Substitutions in a minibinder against deoxyuridine 5'-triphosphate nucleotidohydrolase

The target is deoxyuridine 5'-triphosphate nucleotidohydrolase from Alveolata.

Target sequence: MHLKLQCLNDEARHLYGKHGHYKPGDSGLDLFCVAEEQTIKAGETAFIKLGLKASAWNSEGKNVSFLLFPRSSISKTPLRLANSVGLIDAGYRGELMAAVDNIKTVDHTVKRGDRLVQAVSFSGEPLTFEIDAEPKEAN

Starting binder sequence: HPLGPPTTPADEVAYARRLRHLATVEALVQKLLRIQRELLRRLAATGDPGRRRRLRRIIGMTDDALADTRARAQ

Predicted starting complex, target first:
């Protein structure tokens, strides 16, 4: 599966441009929290911006759906995905977000560069990605 | 809260909240099982060793997500 990534801000461009945790043939691509800090209060549901728009393409050049999984490290936090696993529809062109529940009794703060979730192929194809140029601003 | 039915008005609210929570957890478990069944179908449909290995890893991620989701009912 080949992901075409559009970074939506300078923080995302910095994080994804220096993605040191990707290896060819991995089952998932780690995605970053882009806000400097975000506190999720005990019992709160919150959306974590990942700073990307994405489209996924299979080995036949077709646009396909992909999955958004928690990383195993999320189990060490009070956070869980509110939907357990995200299904990103092939036609989805909005910003990628992680919907999280704080299921414990203590507040938790995520920081820029934290990796809570990963993009995963539904077909088991090798995972690759490319980063598009910065979107042009209006004049 | 006690394992039995509520005995006070405050316990009635907590009991109702717990029932809604358990229903939510069950719905998430069923979603994960549906995804895992589809991944298993795709595993059975391919002979490619690399694709099979990656699909088995993704199925393992669904096992971990199932365990975490079921633990929310405790």
């Amino acid at each position: 599966m080949h992901l075409k990534l559009q970074c939506l801000n300078d923080e995302a461009r910095h994080l994804y441009g220096k993605h040191g945790h990707y290896k060819p043939g991995d089952s998932g691509l780690d995605l970053f929290c882009v806000a400097e800090e975000q506190t999720i209060k005990a019992g709160e549901t919150a959306f974590i911006k990942l700073g990307l728009k994405a489209s996924a393409w299979n080995s036949e050049g077709k646009n396909v759906s992909f999955l958004l999984f928690p990383r195993s490290s999320i189990s060490k936090t009070p956070l869980r995905l509110a939907n357990s696993v995200g299904l990103i529809d092939a036609g989805y062109r909005g910003e990628l977000m992680a919907a999280v529940d704080n299921i414990k009794t203590v507040d938790h703060t995520v920081k820029r560069g934290d990796r809570l979730v990963q993009a995963v192929s539904f077909s088991g194809e090798p995972l690759t990605f490319e980063i598009d140029a910065e979107p042009k601003e209006a004049n | 809260h006690p394992l039995g039915p509520p005995t006070t008005p405050a316990d009635e609210v907590a009991y109702a909240r717990r029932l809604r929570h358990l229903a939510t957890v069950e719905a998430l478990v069923q979603k994960l099982l549906r995804i895992q069944r589809e991944l298993l179908r795709r595993l059975a449909a391919t002979g490619d060793p690399g694709r099979r290995r990656r699909l088995r890893r993704i199925i393992g991620m669904t096992d971990d997500a199932l365990a975490d989701t079921r633990a929310r009912a405790q």

Every structure and outcome described here comes from computational prediction, and none has been measured.

1. Changing binder leucine 28 to isoleucine is expected to reduce affinity. Leu28, in the first helix, rests against Asn83 in a target loop, whereas Ile28 only grazes Ala82, Asn83 and Ser84 of that loop. Isoleucine branches closer to the backbone, and this shape may hold Asn83 less well. New polar contacts from binder Arg51 and Arg57 do not compensate, so the starting design remains the incumbent, the best design so far.

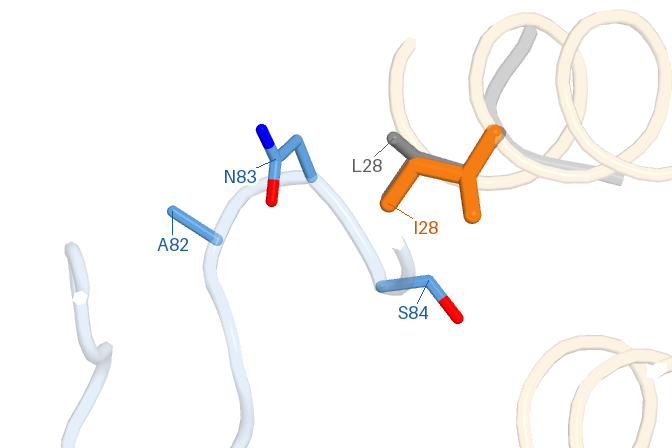
Leucine 28 to isoleucine beside target Ala82, Asn83 and Ser84, with the old side chain in gray, the new one in orange and target residues in blue. The close-ups each come from a single predicted structure, whose polar contacts are dashed; the discussion ignores those that don't recur across predictions.

2. With binder leucine 28 changed to aspartate, the modelled interface deteriorates. Asp28 lies against target Ser84 instead of Asn83. Binder Asp68 gains contact with target Arg80, but binder Ile58 leaves target Phe69, and binder Thr69 loses its hydrogen bond to target Ser84. These losses, or the cost of partly burying a charge, may explain the result. Leu28 stays.

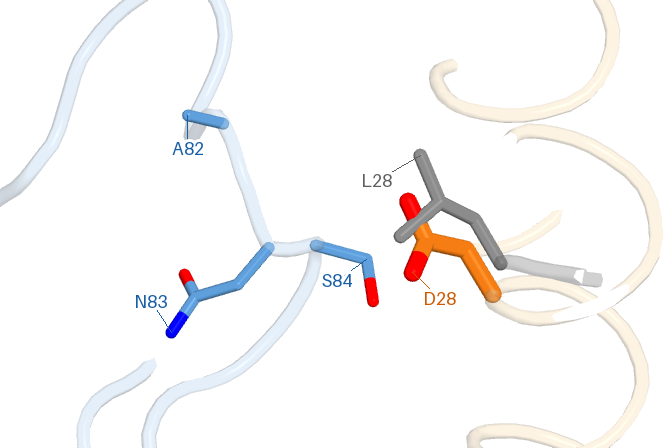
Leucine 28 to aspartate, with target Ala82, Asn83 and Ser84.

3. Substituting binder isoleucine 58 to methionine is expected to reduce affinity sharply. Ile58, in the second helix, sits against Phe69 and Val120, a hydrophobic patch on the target's strands. The variant cannot be placed reliably on the target, so there are no new contacts to examine. Methionine is also hydrophobic, which suggests that the patch needs isoleucine's compact shape too.

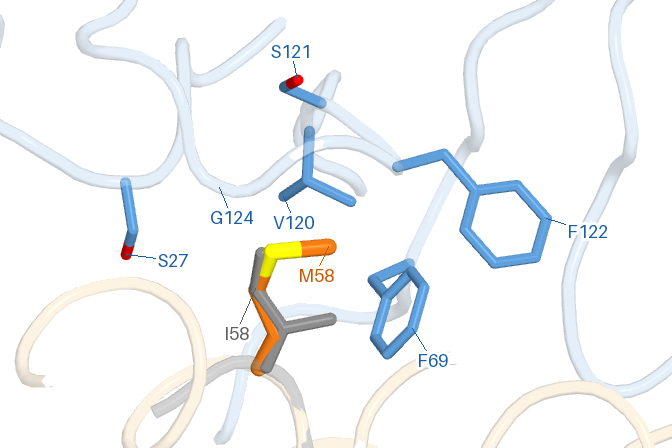
Isoleucine 58 to methionine, near target Phe69, Val120 and Phe122.

4. Binder glutamate 38 to arginine leaves predicted affinity about the same. Either side chain reaches from the first helix to target Phe122. Since reversing the charge makes little difference, the contact probably uses the carbon stem that both residues have. The incumbent keeps Glu38.

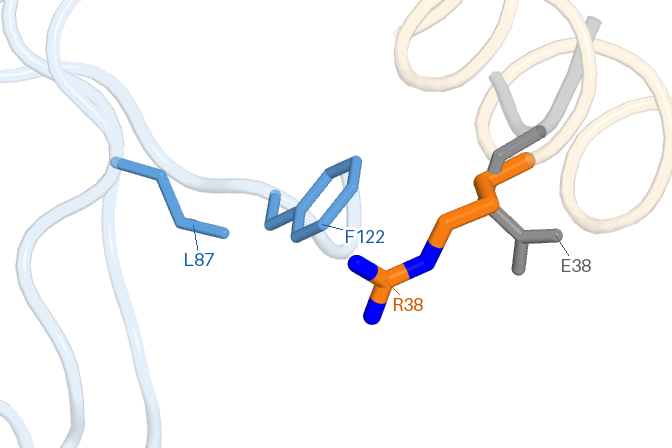
Glutamate 38 to arginine, with target Leu87 and Phe122.

5. This variant changes aspartate 68 to isoleucine and arginine 72 to lysine in the binder's second helix, and the modelled interface deteriorates. Asp68 brushes target Arg80, while Ile68 finds no lasting partner. Lys72 preserves the salt bridge to target Asp101. Elsewhere, binder Arg51 gains a salt bridge to target Glu125, and binder Lys31 loses its hydrogen bond to the backbone of target Asn83. A hydrophobic residue may suit this charged region poorly, but the substitutions cannot be judged separately, and neither is kept.

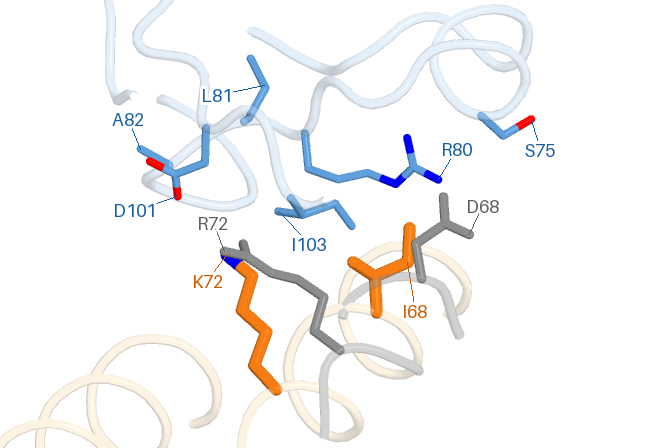
Aspartate 68 to isoleucine and arginine 72 to lysine, near target Arg80, Asp101 and Ile103.

6. Changing binder aspartate 68 to glutamate is expected to enhance affinity. Where Asp68 hardly reaches target Arg80, Glu68 lies against it and forms a salt bridge. The extra methylene group probably brings the negative charge within range. Binder Arg51 also gains a salt bridge to target Glu125, and binder Arg57 a hydrogen bond to target Ser27. This variant becomes the incumbent.

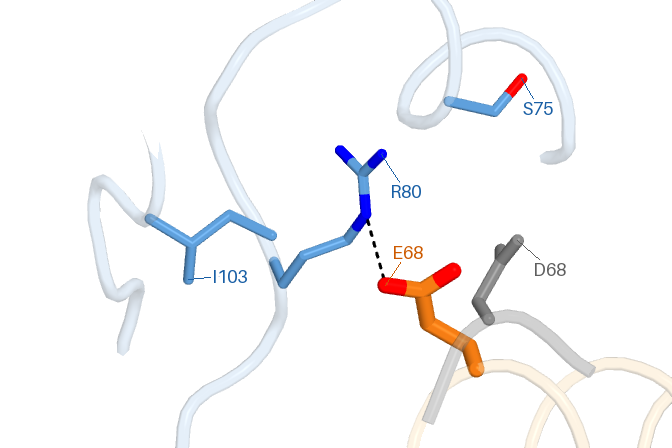
Aspartate 68 to glutamate, with target Ser75, Arg80 and Ile103.

7. When binder glutamate 68 returns to aspartate and arginine 72 changes to alanine, the modelled interface deteriorates severely. In the incumbent, these residues form salt bridges with target Arg80 and Asp101, respectively; the variant has no dependable bound arrangement. It differs from the starting design, which does form a modelled interface, only by Ala72. That points to the loss of Arg72 and its pairing with Asp101 as a major cause. Glu68 and Arg72 stay.

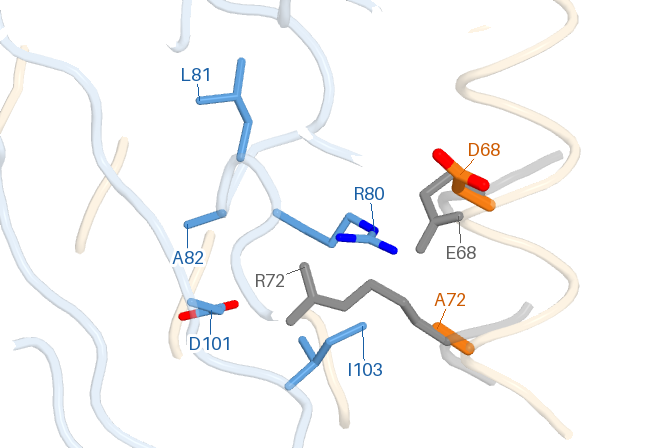
Glutamate 68 to aspartate and arginine 72 to alanine, near target Arg80 and Asp101.

8. Binder arginine 54 to glutamate is expected to reduce affinity greatly. From the second helix, Arg54 stretches along the target loop at Gly124, Glu125 and Pro126 and hydrogen-bonds to the Gly124 backbone. Glu54 still touches Gly124 but gives up the rest, bonding to target Ser27 instead. A carboxylate cannot replace arginine as a hydrogen-bond donor, and target Glu125 may also repel it. The substitution is dropped.

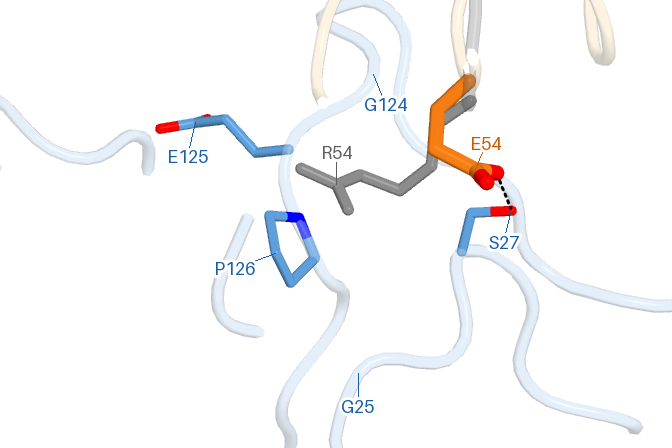
Arginine 54 to glutamate, with target Ser27, Gly124, Glu125 and Pro126.

9. Combining arginine 54 to threonine with isoleucine 58 to tyrosine in the binder makes the modelled interface deteriorate markedly. The incumbent's contacts with the target's Gly124 loop and with Phe69 and Val120 give way to an uncertain placement. Threonine may be too short for the loop and tyrosine too bulky for the patch, although their shares of the loss are unknown. Neither is carried forward.

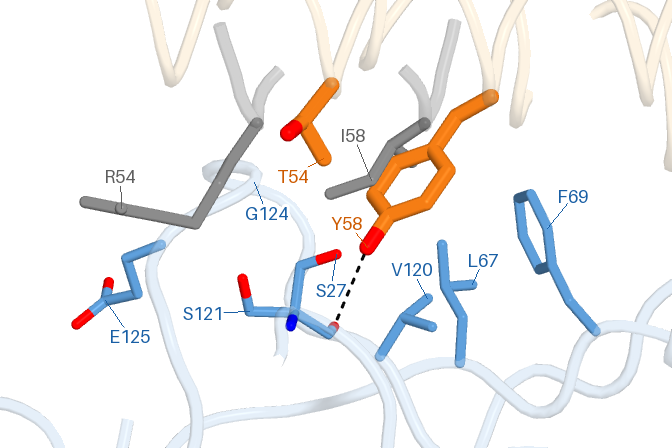
Arginine 54 to threonine and isoleucine 58 to tyrosine, near target Phe69, Val120, Gly124 and Glu125.

10. With binder alanine 65 changed to glutamine, the modelled interface improves. Ala65, in the second helix, only skims target Val85. Gln65 reaches target Phe69 and Pro70 and hydrogen-bonds to the backbone of target Ser84, while binder Lys31 gains packing against Val85. Glutamine appears to fill unused space and find a partner for its amide as well. The new incumbent carries Gln65 and Glu68.

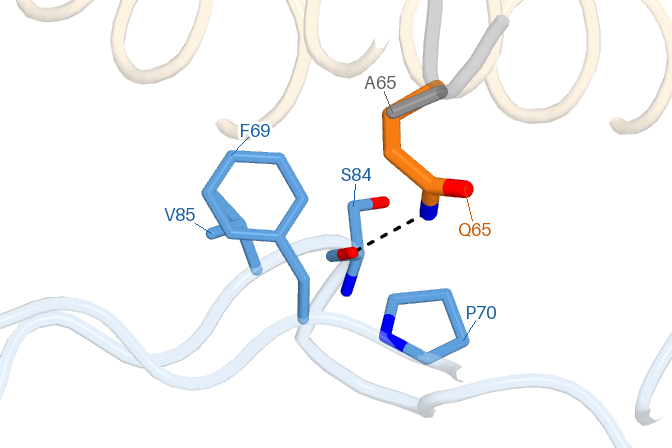
Alanine 65 to glutamine, with target Phe69, Pro70, Ser84 and Val85.

11. Changing binder leucine 39 to valine has little effect on expected affinity. Leu39, in the first helix, leans on target Phe122, which the shorter valine scarcely reaches. Binder Glu38, Arg51 and Thr62 lose contacts, while binder Arg42 and Met61 gain them with target Ser123 and Val120, respectively. The gains may offset the losses, and Leu39 is retained.

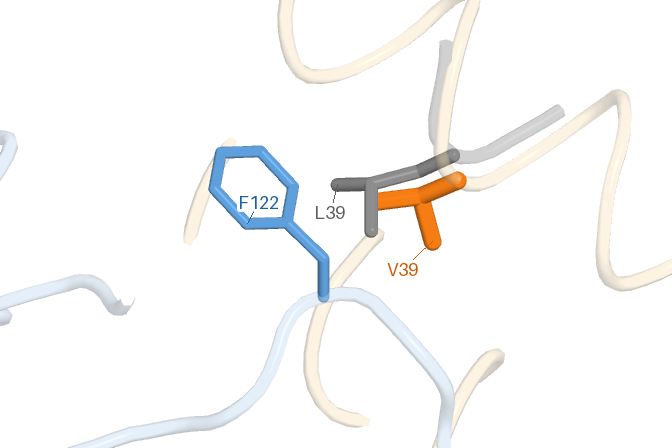
Leucine 39 to valine, beside target Phe122.

12. Binder arginine 51 to glutamine leaves the modelled interface about as good as before. Arg51, in the second helix, touches target Gly124 and forms a salt bridge with target Glu125. Gln51 keeps the Gly124 contact and trades the bridge for a hydrogen bond to the backbone of target Ser123. The bridge therefore seems dispensable, though the incumbent stands.

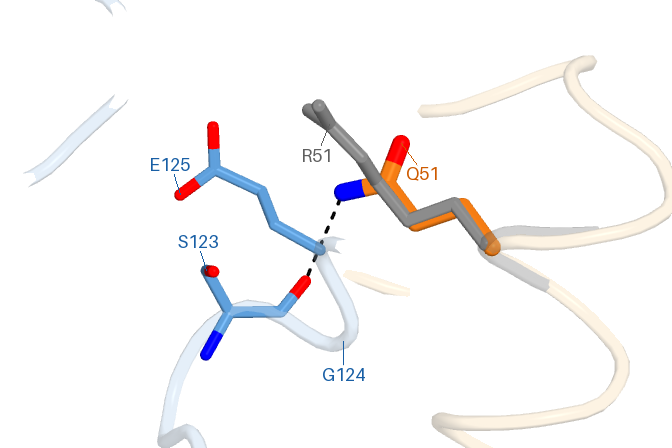
Arginine 51 to glutamine, with target Ser123, Gly124 and Glu125.

13. Together, binder isoleucine 35 to valine and glutamine 65 to histidine are expected to reduce affinity. Ile35, in the first helix, spans target Leu67 and Phe122, but Val35 reaches only Leu67. His65 keeps target Pro70 and the bond to the Ser84 backbone, yet loses Phe69. Among other shifts, binder Leu28 gains contact with Ser84, binder Thr69 loses its bond there, and binder Ile58 leaves Phe69. Poorer coverage of the target's aromatic rings is a plausible cause, to which either substitution could contribute. Both are discarded.

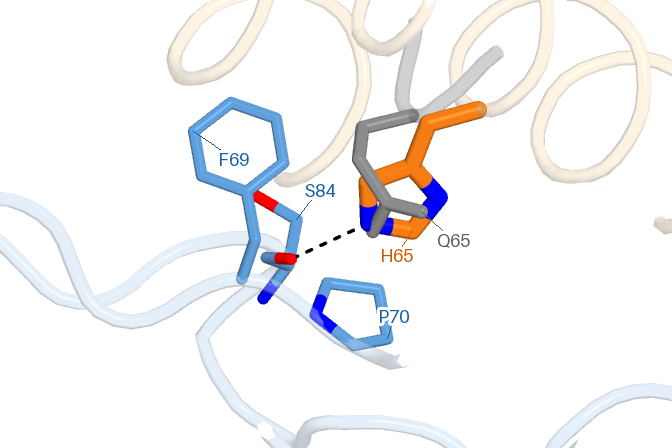
Glutamine 65 to histidine, with target Phe69, Pro70 and Ser84.

14. After binder arginine 51 is changed to glutamate, predicted affinity is essentially unchanged. Glu51 still touches target Gly124, and the salt bridge to target Glu125 disappears without replacement. Positive, neutral and negative side chains thus fare alike here, perhaps because the charge is exposed to water. A salt bridge seen in a model need not contribute much. Arg51 remains.

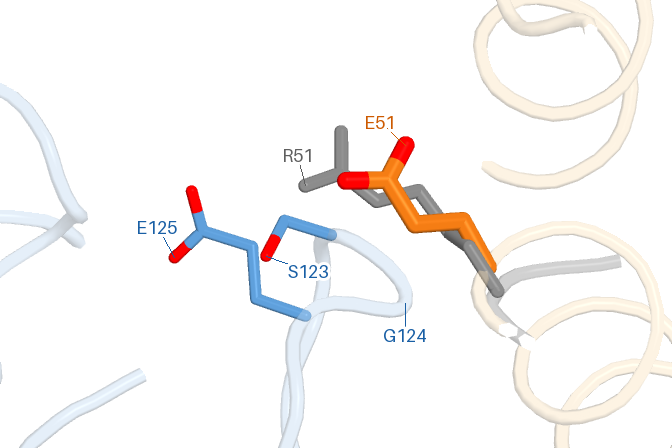
Arginine 51 to glutamate, with target Ser123, Gly124 and Glu125.

15. Pairing leucine 55 to methionine with arginine 72 to serine in the binder is expected to reduce affinity steeply. In the incumbent's second helix, Leu55 lies against target Ser123 and Gly124, and Arg72 pairs with target Asp101. The variant yields no trustworthy complex. This echoes variant 7, which also removes the positive charge at position 72, although Met55 may add to the damage. The incumbent is unchanged.

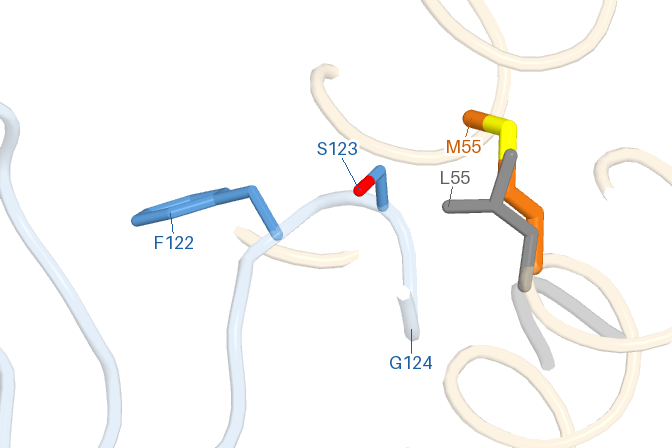
Leucine 55 to methionine, with target Phe122, Ser123 and Gly124.

16. On changing binder isoleucine 58 to leucine, the modelled interface deteriorates. Leu58 holds target Val120 but loses Phe69. Binder Ile35 also parts from target Leu67, while binder Arg54 gains contact with target Ser27. Leucine and isoleucine are the same size, so the position of the branch probably lets Ile58 cover both sides of the patch. Ile58 is kept.

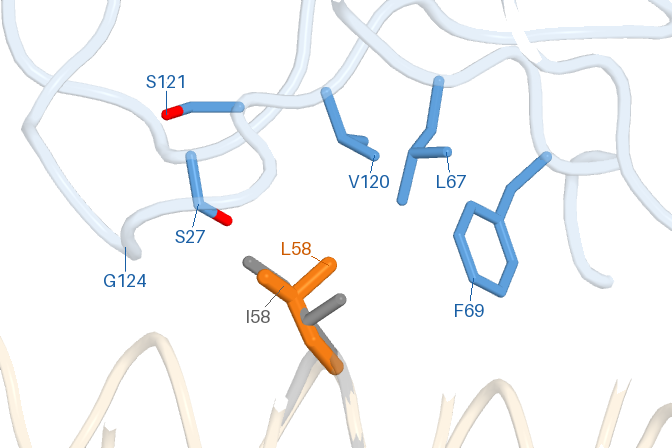
Isoleucine 58 to leucine, near target Leu67, Phe69 and Val120.

17. Binder leucine 28 to asparagine, together with lysine 31 to glutamine, is expected to enhance affinity. Asn28 retains leucine's contact with target Asn83, adds packing against Ser84, and hydrogen-bonds to Ser84 and the backbone of Ala82. One turn along the helix, Gln31 gives up lysine's bonds to the target backbone at Asn83 and Val85, and only brushes target Leu87. The contacts suggest that a neutral amide at position 28 suits this polar loop, but no variant isolates either substitution. Both enter the incumbent.

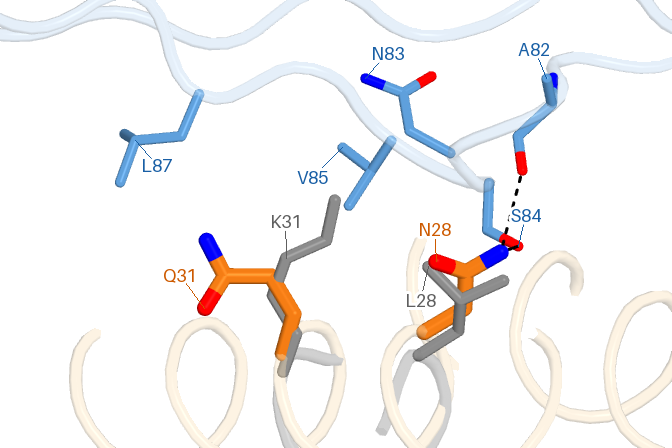
Leucine 28 to asparagine and lysine 31 to glutamine, with target Ala82, Asn83, Ser84, Val85 and Leu87.

18. With binder methionine 61 changed to glycine, the modelled interface deteriorates. Met61, in the second helix, covers part of target Phe69, which Gly61 hardly meets. Binder Gln65 also loses Phe69 and its bond to the target Ser84 backbone, although it and binder Gln31 gain contacts with target Val85. Removing the side chain probably leaves a gap, and glycine may loosen the helix. Met61 stays.

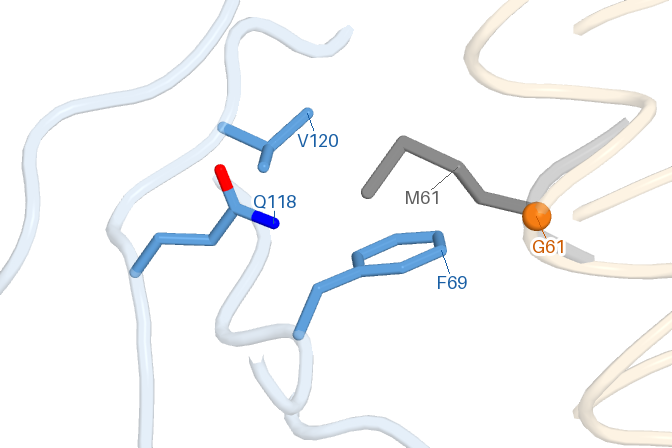
Methionine 61 to glycine, with target Phe69, Gln118 and Val120.

The best design overall is variant 17, which carries leucine 28 to asparagine, lysine 31 to glutamine, alanine 65 to glutamine and aspartate 68 to glutamate. Its interface is predicted with confidence, and its expected affinity is far above that of the starting design.

Final binder sequence: HPLGPPTTPADEVAYARRLRHLATVEANVQQLLRIQRELLRRLAATGDPGRRRRLRRIIGMTDDQLAETRARAQ

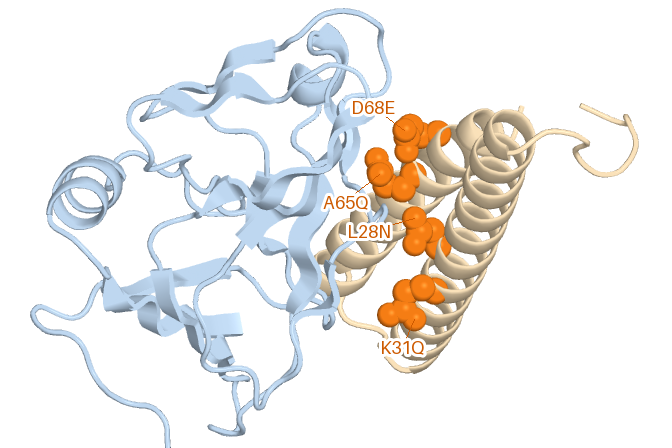
The whole final complex, with the target in pale blue, the binder in pale orange and the side chains that differ from the start as orange spheres.

Against this target, the predictions favor closely fitted coverage of the hydrophobic surface formed by Leu67, Phe69, Val120 and Phe122. Binder position 58 prefers isoleucine to leucine or methionine. Methionine at 61 and glutamine at 65 help cover target Phe69, with the glutamine also bonding to the target backbone. Isoleucine at 35 spans target Leu67 and Phe122, though its contribution is not tested alone.

Around that surface, the predictions favor polar side chains with suitable reach: arginine at binder position 54 for the target's Gly124 loop, glutamate at 68 for target Arg80, and arginine at 72 for target Asp101. Near the target's Asn83 loop, they favor asparagine at 28 combined with glutamine at 31. Binder positions 38, 39 and 51 tolerate the substitutions tried. The changes to avoid are reshaping Ile58, reversing the charge at 54, removing the charge at 72, placing glycine at 61, and putting isoleucine or aspartate at 28.